# Mutations in an antibody Fv against a PqqD family protein

One loop aspartate on the target, a PqqD family protein from Bacillaceae, meets both chains of this antibody Fv at once. Beside it lie a strand with accessible backbone groups and helices that mix hydrophobic and acidic side chains. All structures and binding outcomes here are computed, not measured.

Target sequence: MKYAQNLFVNYRVINNTTYVVLKEDAFILDEVGQLIWKEIGDGNTLENVITSVKETYKINHSNIDHIEKDIEDFINDLLNNKLIEAIS

Starting design: VH: EVQLVQSGAEVKKPGSSVKVSCKASGGISDLLRLSWVRQAPGQGLEWMGGIDLLVDIINYAQKFQGRVTITADESTSTAYMELSSLRSEDTAVYYCARARLLSNVFVSWGQGTLVTVSS VL: NFMLTQPHSVSESPGKTVTISCTRSSGRINGGYLYWYQQRPGSAPTTVIYRKGQRPSGVPDRFSGSIDSSSNSASLTISGLKTEDEADYYCQSVGDNPYTAVFGGGTKLTVL

The two are predicted to dock like this:
Amino acid sequence: MKYAQNLFVNYRVINNTTYVVLKEDAFILDEVGQLIWKEIGDGNTLENVITSVKETYKINHSNIDHIEKDIEDFINDLLNNKLIEAIS
Amino acid sequence: EVQLVQSGAEVKKPGSSVKVSCKASGGISDLLRLSWVRQAPGQGLEWMGGIDLLVDIINYAQKFQGRVTITADESTSTAYMELSSLRSEDTAVYYCARARLLSNVFVSWGQGTLVTVSS
Amino acid sequence: NFMLTQPHSVSESPGKTVTISCTRSSGRINGGYLYWYQQRPGSAPTTVIYRKGQRPSGVPDRFSGSIDSSSNSASLTISGLKTEDEADYYCQSVGDNPYTAVFGGGTKLTVL
């Protein structure tokens, strides 16, 4: 399963914080959220996005199931708010 | 489930400092995003500040800026909150709480540490 | 930053339904960042509602969350009230800085 950014989403950067906006609903992206948003781009898998986050922050994580779960939950939030879409 | 175990109750004099510890039983990975929240007797929850060890960012609520210091020791999987220049209104239960990355919902809480400030 | 305002207390009889409000003072309320906690006396808080009315495992389905855009508020609704629901309830959201948090003032629920 790949996900892609919704074509109709607008974004703003205010004080180095990214806001993703669709129909007046705003979603705040912290630093990790911004990386996830960028990695999704035009199409990417959950597994590749998780890998990119782990590599970027060099996570030594033999027992860090929580960070993968947190990323998955965040991507599901983006999907449920239609900020990203599932694509084949 | 994450277990967060805090240090014991303390009695302090006005003008002194207190340092409360919060140890994660699952290791440092359970402290990647941790907040300190206090609750004065009969009052509500008040966010004091938090640390994000993934991106090395610390934020404090404006009310506590300059008096609170949040740190973590990765080797012992322990976070600390130090509050200085204590006043009687700082009498409260102090909680550490693990926040989910990206959302700041608090999914695990320590048992709380009572700090009493009295003359 | 903004504030989240809750009524100080609410009460209702067992078996009835209660609604606890949480009103945001500035900026639009967003249910994706609106969470509810239950706190019994002497205990740490526990999550009862997170994002879009979702319930953690073990939270009964008589607990529900909703958003009212016209009043810029969220609501926690507890139906079929039981005496064990007597507790303090807090709403919480992400602050204007995404690394921060804002709590509502809390609501004491009494079940009479």
């Amino acid at each position: 399963m790949k996900y892609a950014q919704n074509l109709f989403v607008n974004y703003r950067v205010i004080n180095n914080t990214t806001y993703v906006v669709l129909k007046e609903d705003a979603f705040i992206l912290d630093e990790v959220g911004q990386l996830i948003w960028k990695e999704i781009g035009d199409g990417n898998t959950l597994e590749n996005v998780i890998t990119s986050v782990k590599e970027t922050y060099k996570i030594n994580h033999s027992n860090i199931d929580h960070i993968e779960k947190d990323i998955e939950d965040f991507i599901n939030d983006l999907l449920n708010n239609k900020l990203i879409e599932a694509i084949s | 489930e994450v277990q967060l175990v805090q240090s014991g109750a303390e009695v302090k004099k006005p003008g002194s400092s207190v340092k409360v510890s919060c140890k994660a039983s699952g290791g440092i990975s359970d402290l990647l995003r941790l907040s300190w929240v206090r609750q004065a007797p009969g009052q509500g929850l008040e966010w004091m500040g938090g640390i994000d060890l993934l991106v090395d960012i610390i934020n404090y609520a404006q009310k506590f800026q300059g008096r609170v210091t949040i740190t973590a020791d990765e080797s012992t999987s322990t976070a600390y909150m130090e509050l200085s220049s204590l006043r009687s209104e700082d009498t409260a239960v102090y909680y550490c709480a693990r926040a989910r990355l990206l959302s700041n919902v608090f999914v695990s809480w320590g048992q709380g540490t009572l700090v009493t400030v009295s003359s | 930053n903004f504030m989240l305002t809750q009524p100080h207390s609410v009460s209702e009889s067992p078996g009835k339904t209660v609604t606890i409000s949480c009103t945001r003072s500035s900026g639009r309320i967003n249910g994706g960042y609106l969470y509810w906690y239950q706190q019994r006396p002497g205990s740490a808080p526990t999550t009862v509602i997170y994002r879009k009315g979702q319930r953690p495992s073990g939270v009964p389905d008589r607990f529900s969350g909703s958003i009212d855009s016209s009043s810029n508020s969220a609501s926690l609704t507890i139906s079929g009230l039981k005496t064990e629901d007597e507790a303090d309830y807090y709403c919480q959201s992400v602050g204007d800085n995404p690394y921060t948090a804002v709590f509502g003032g809390g609501t004491k629920l009494t079940v009479l």

Binder residues are marked HC for the heavy chain or LC for the light chain, and numbering is sequential along each chain.

## LC K52D

LC Lys52, in CDR-L2, only grazes target Asn81. With aspartate in its place, predicted recognition of the target improves greatly.

The aspartate has no stable partner, and two contacts disappear: HC Leu32 with target Ile67, and LC Pro98 with target Thr17. The contacts do not explain the gain, though a change in the loop's charge balance may contribute. This variant becomes the working design.

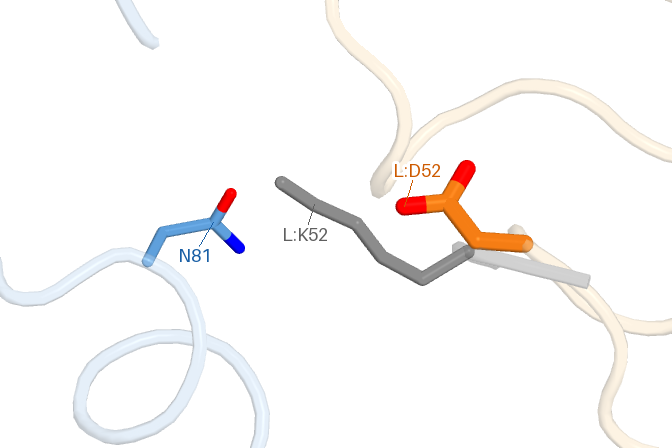
LC K52D is shown near target Asn81, with the old side chain gray, the new one orange and the target blue. These views use one predicted model apiece and draw its polar contacts as dashes; the text counts only contacts that most of the models share.

## HC I28S

HC Ile28, in CDR-H1, makes glancing contact with target Asn63. Changing it to serine leaves predicted affinity essentially unaltered.

The serine brushes target His66, whose hydrogen bond passes from HC Asp30 to HC Arg98, and HC Leu32 regains target Ile67. These shifts seem to amount to an even trade, and the working design stays as it is.

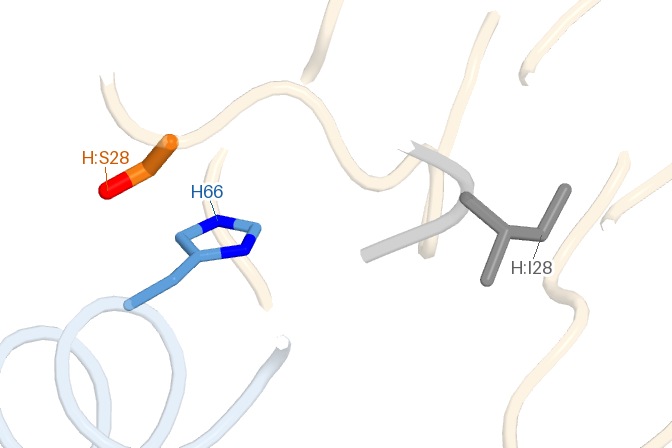
HC I28S is shown near target His66, with the earlier binder overlaid on the new pose.

## LC P98Y

LC Pro98, in CDR-L3, rests against target Ile28 and Asp30. Compared with the working design, the tyrosine variant ranks lower for predicted binding.

Tyrosine keeps both contacts and adds target Leu29, so touching more residues is not enough. Proline restricts the backbone, and losing that restraint may unsettle the loop. The proline stays.

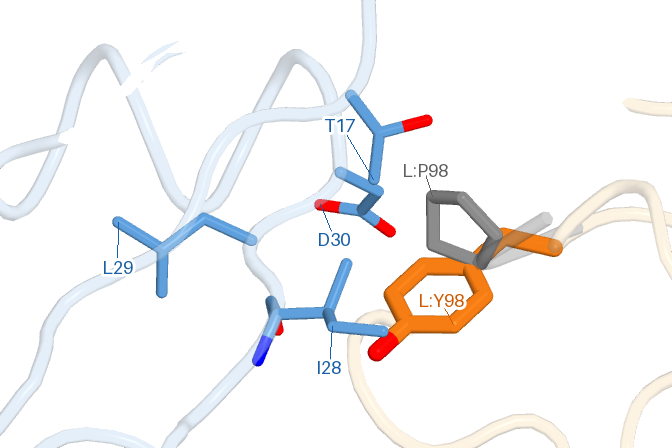
LC P98Y is shown with target Thr17, Ile28, Leu29 and Asp30.

## LC R51S

In the working design, LC Arg51 of CDR-L2 only just reaches target Asp77. When serine replaces it, modelled recognition continues much as before.

The serine hydrogen-bonds to the same aspartate, plausibly making up for the loss of a loosely engaged positive charge. The mutation is not kept.

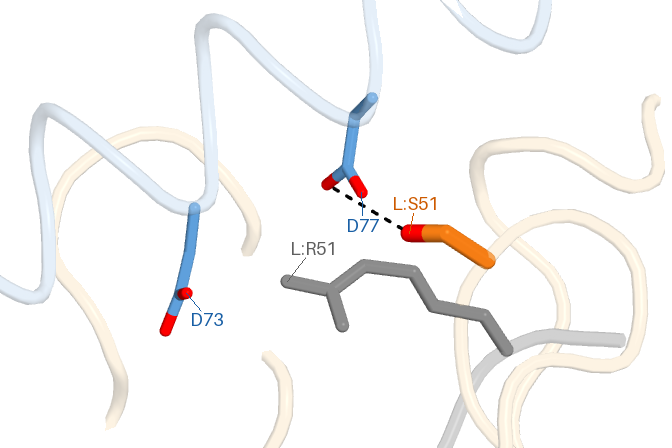
LC R51S is shown with target Asp73 and Asp77.

## HC R33Y and HC R100Y

HC Arg33, in CDR-H1, forms a salt bridge with target Asp30, the aspartate that both chains meet. HC Arg100, in CDR-H3, lies against target Asp70 and pairs with target Asp73. Changing both arginines to tyrosine sharply decreases predicted affinity.

The variant cannot be placed reliably on the target, so its contacts are unknown. Removing two positive partners from an acidic surface is a likely cause, but neither mutation can be blamed separately. Both are dropped.

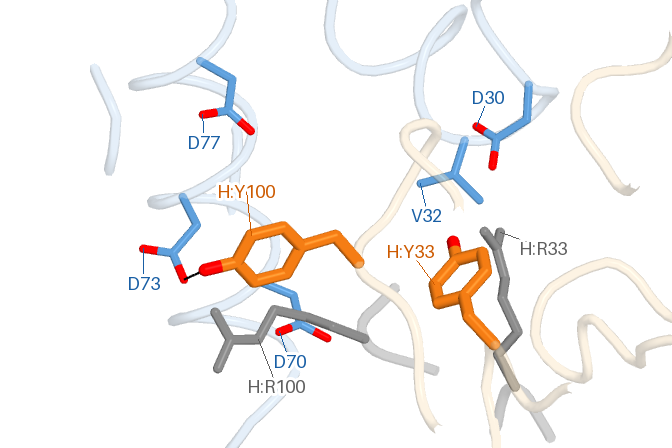
HC R33Y and HC R100Y are shown with target Asp30, Val32, Asp70, Asp73 and Asp77.

## HC I28S and HC R100K

This design puts serine at HC Ile28, which skims target Asn63, and lysine at HC Arg100, which engages target Asp70 and Asp73. It ranks above the working design for predicted binding.

Lysine preserves the salt bridge to target Asp73 and lies against both aspartates, while the serine has no lasting contact. Since HC I28S alone changes little, the gain may come from a better fit of lysine, although the two mutations could depend on each other. Both enter the working design.

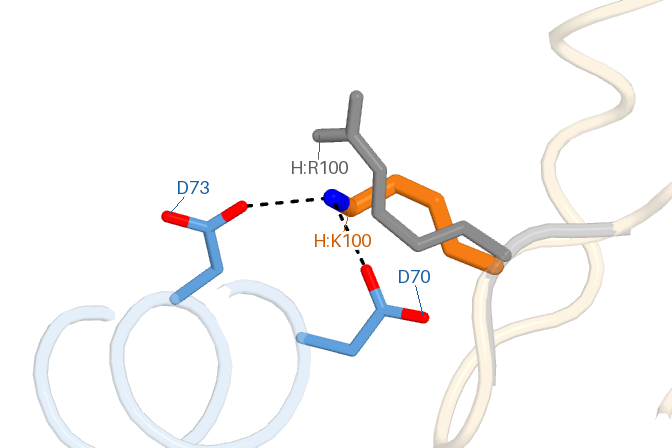
HC R100K is shown with target Asp70 and Asp73.

## HC L102W and LC D96N

HC Leu102, in CDR-H3, sits in a hydrophobic patch formed by target Val32, Ile36, Ile71 and Phe74. LC Asp96, in CDR-L3, lightly touches target Thr17, Tyr19 and Ile28. With tryptophan and asparagine in their respective places, predicted recognition deteriorates.

The asparagine makes the same faint contacts. The tryptophan keeps the patch and also reaches target Asp70, which HC Lys100 no longer lies against, while HC Asp52 comes close to the like charge of target Asp30. The large ring may be displacing its neighbours, but its effect is not isolated. Neither mutation is kept.

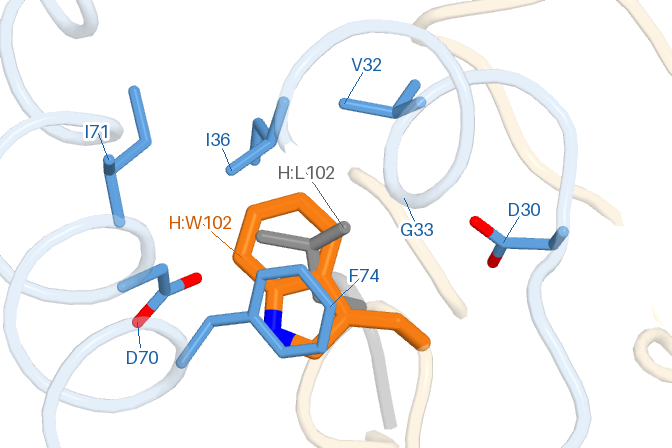
HC L102W is shown among target residues including Val32, Ile36, Asp70, Ile71 and Phe74.

## LC Y33R

LC Tyr33, in CDR-L1, covers target Phe27 and Ile28 and hydrogen-bonds to the backbone of the latter. An arginine here does not appreciably alter expected affinity.

Arginine retains the backbone bond and the contact with target Phe27, which may be why it substitutes adequately. Hydrogen bonds are lost elsewhere, from HC Asp30 to target His66 and from LC Arg28 to target Glu24. The working design keeps tyrosine.

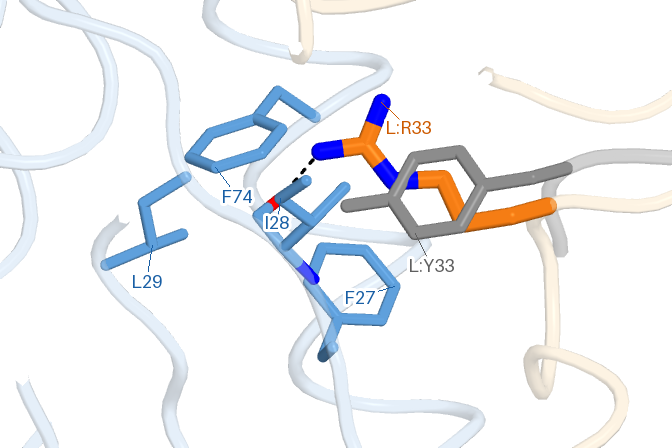
LC Y33R is shown with target Phe27, Ile28, Leu29 and Phe74.

## HC S29H

HC Ser29, in CDR-H1, has only a marginal contact with target Asn63. The histidine variant ranks about level with the working design for predicted binding.

Histidine meets that asparagine just as lightly, so the larger polar side chain appears to add nothing. It is not carried forward.

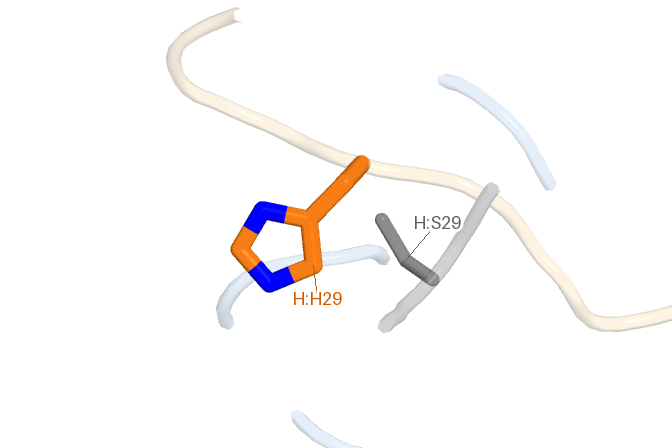
HC S29H is shown with the earlier binder overlaid on the new pose and no target residue near enough to draw.

## LC R51K

In the current working design, LC Arg51 lies against target Asp77 and forms a salt bridge with it. With lysine there, predicted recognition is little changed.

Lysine reproduces both interactions. Because serine is also tolerated in an earlier design, a polar partner for the aspartate may be all this position needs. Arginine remains.

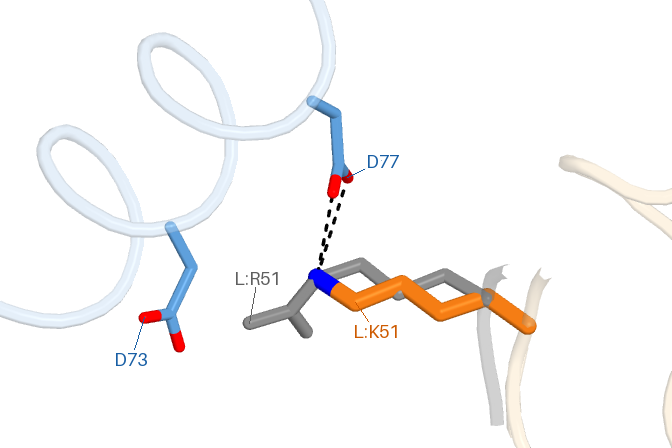
LC R51K is shown with target Asp73 and Asp77.

## HC L101H

HC Leu101, in CDR-H3, presses against target Ile67 and Asp70, and its backbone hydrogen-bonds to that aspartate. The change to histidine decreases predicted affinity.

Histidine keeps the backbone bond and the isoleucine contact but loses the packing against target Asp70. A salt bridge from HC Arg98 to that aspartate and a contact between LC Val94 and target Ile28 appear without making up the difference. A polar ring probably fits this helix surface less well than leucine, which stays.

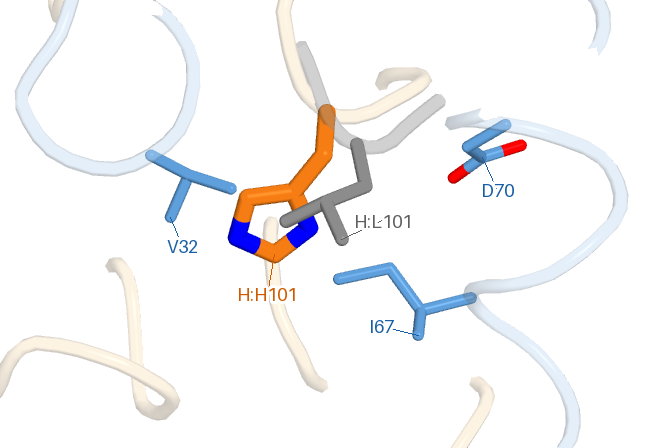
HC L101H is shown with target Val32, Ile67 and Asp70.

## HC S29F

HC Ser29, still just within reach of target Asn63, now becomes phenylalanine. Against the working design, this variant ranks higher for predicted binding.

The ring itself makes no consistent target contact, but its neighbours shift. HC Ser28 settles against target His61 and hydrogen-bonds to the backbone of target Asn63. HC Asp30 moves its hydrogen bond from target His66 to His61, and HC Leu101 loses its packing against target Asp70. The benefit is probably indirect, through a CDR-H1 shape that histidine does not produce. The mutation joins the working design.

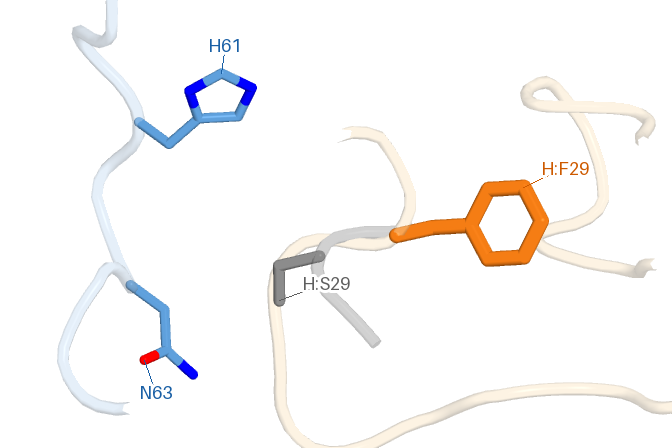
HC S29F is shown with target His61 and Asn63.

## HC L32I and HC L102V

HC Leu32, in CDR-H1, now leans on target His66. HC Leu102 occupies the hydrophobic patch, and its backbone hydrogen-bonds to target Asp30. With isoleucine and valine in their respective places, modelled recognition stays about the same.

The isoleucine only grazes target His66. The valine keeps the backbone bond and contact with target Val32 and Phe74, trading target Ile36 and Ile71 for Gly33. The patch seems to accept a smaller aliphatic group, at least in this pairing. Neither mutation is adopted.

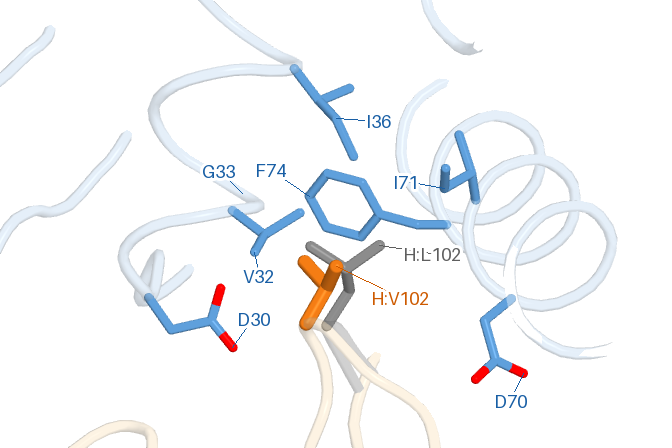
HC L102V is shown among target residues including Asp30, Val32, Gly33, Ile36, Ile71 and Phe74.

## LC P98M

LC Pro98 now lies across target Ile28, Leu29 and Asp30. Replacing it with methionine greatly decreases predicted affinity.

Methionine misses target Leu29, and the losses spread. HC Leu102 gives up its backbone bond to target Asp30, LC Asn30 leaves target Phe27, and LC Val94 leaves target Ile28. A flexible hydrophobic chain apparently cannot stand in for the compact ring, and the mutation is dropped.

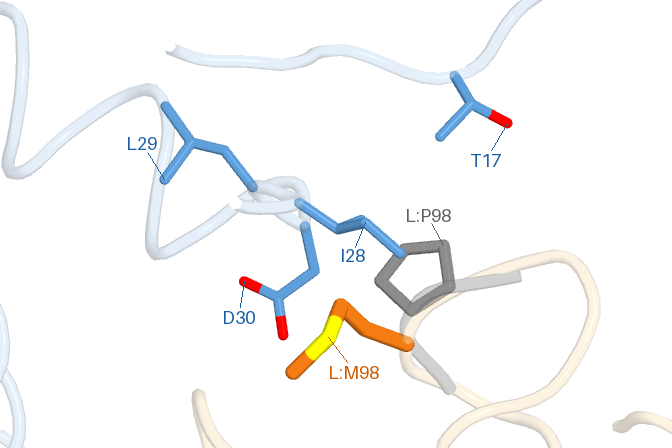
LC P98M is shown with target Thr17, Ile28, Leu29 and Asp30.

## LC P98K

The same proline, spanning target Ile28 to Asp30, becomes lysine. This variant ranks far below the working design for predicted binding.

Lysine touches target Ile28 and Asp30 but forms no salt bridge. The contact with target Leu29 goes again, as do the HC Leu102 backbone bond and the LC Val94 contact. Aromatic, hydrophobic and charged replacements all fare worse, suggesting that proline's shape and rigidity are what matter. Proline is retained.

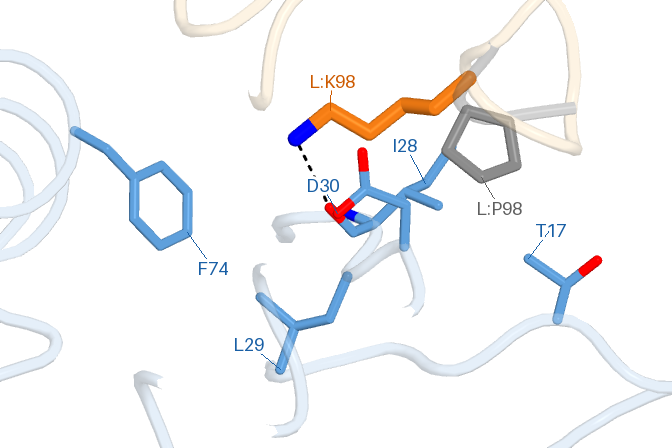
LC P98K is shown with target Thr17, Ile28, Leu29, Asp30 and Phe74.

## LC K52D with HC I28S, S29F and R100K

The best design overall carries these four mutations. It ranks far above the start for predicted binding, and its interface is modelled with confidence.

Final design: VH: EVQLVQSGAEVKKPGSSVKVSCKASGGSFDLLRLSWVRQAPGQGLEWMGGIDLLVDIINYAQKFQGRVTITADESTSTAYMELSSLRSEDTAVYYCARAKLLSNVFVSWGQGTLVTVSS VL: NFMLTQPHSVSESPGKTVTISCTRSSGRINGGYLYWYQQRPGSAPTTVIYRDGQRPSGVPDRFSGSIDSSSNSASLTISGLKTEDEADYYCQSVGDNPYTAVFGGGTKLTVL

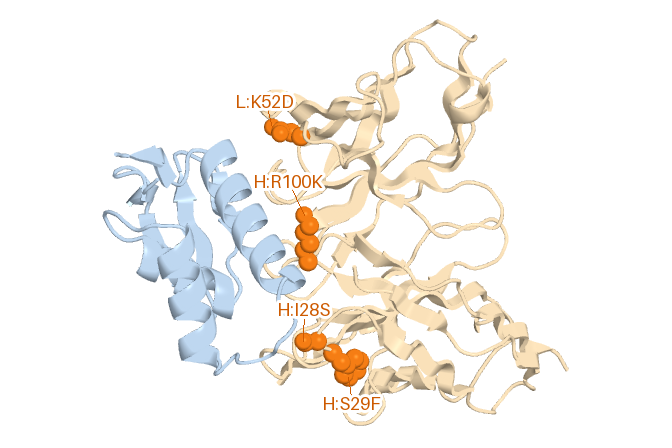
The final complex is shown with the target pale blue, the binder pale orange and the side chains that differ from the start as orange spheres.

## What this target wants from a binder

The predictions favor an aliphatic core flanked by positive charge. HC Leu101 covers target Ile67, while HC Leu102 meets target Val32, Ile36, Ile71 and Phe74. Around them, HC Arg33, HC Arg98 and HC Lys100 pair with target Asp30, Asp70 and Asp73, respectively. LC Arg51 pairs with target Asp77, though lysine or serine does about as well.

Along the target strand and its adjoining loop, the models favor proline at LC 98, with LC Asn30, Tyr33 and Tyr99 bonding to the target backbone. Arginine can also supply that bond at LC 33. At the rim they favor aspartate at LC 52 and phenylalanine at HC 29, next to serine at HC 28, even though neither the aspartate nor the phenylalanine holds a steady target contact.

The predictions argue against replacing LC Pro98, placing histidine at HC 101, or exchanging the charges at HC 33 and HC 100 together for tyrosines. Tryptophan at HC 102 also calls for caution, although it is tested only alongside LC D96N.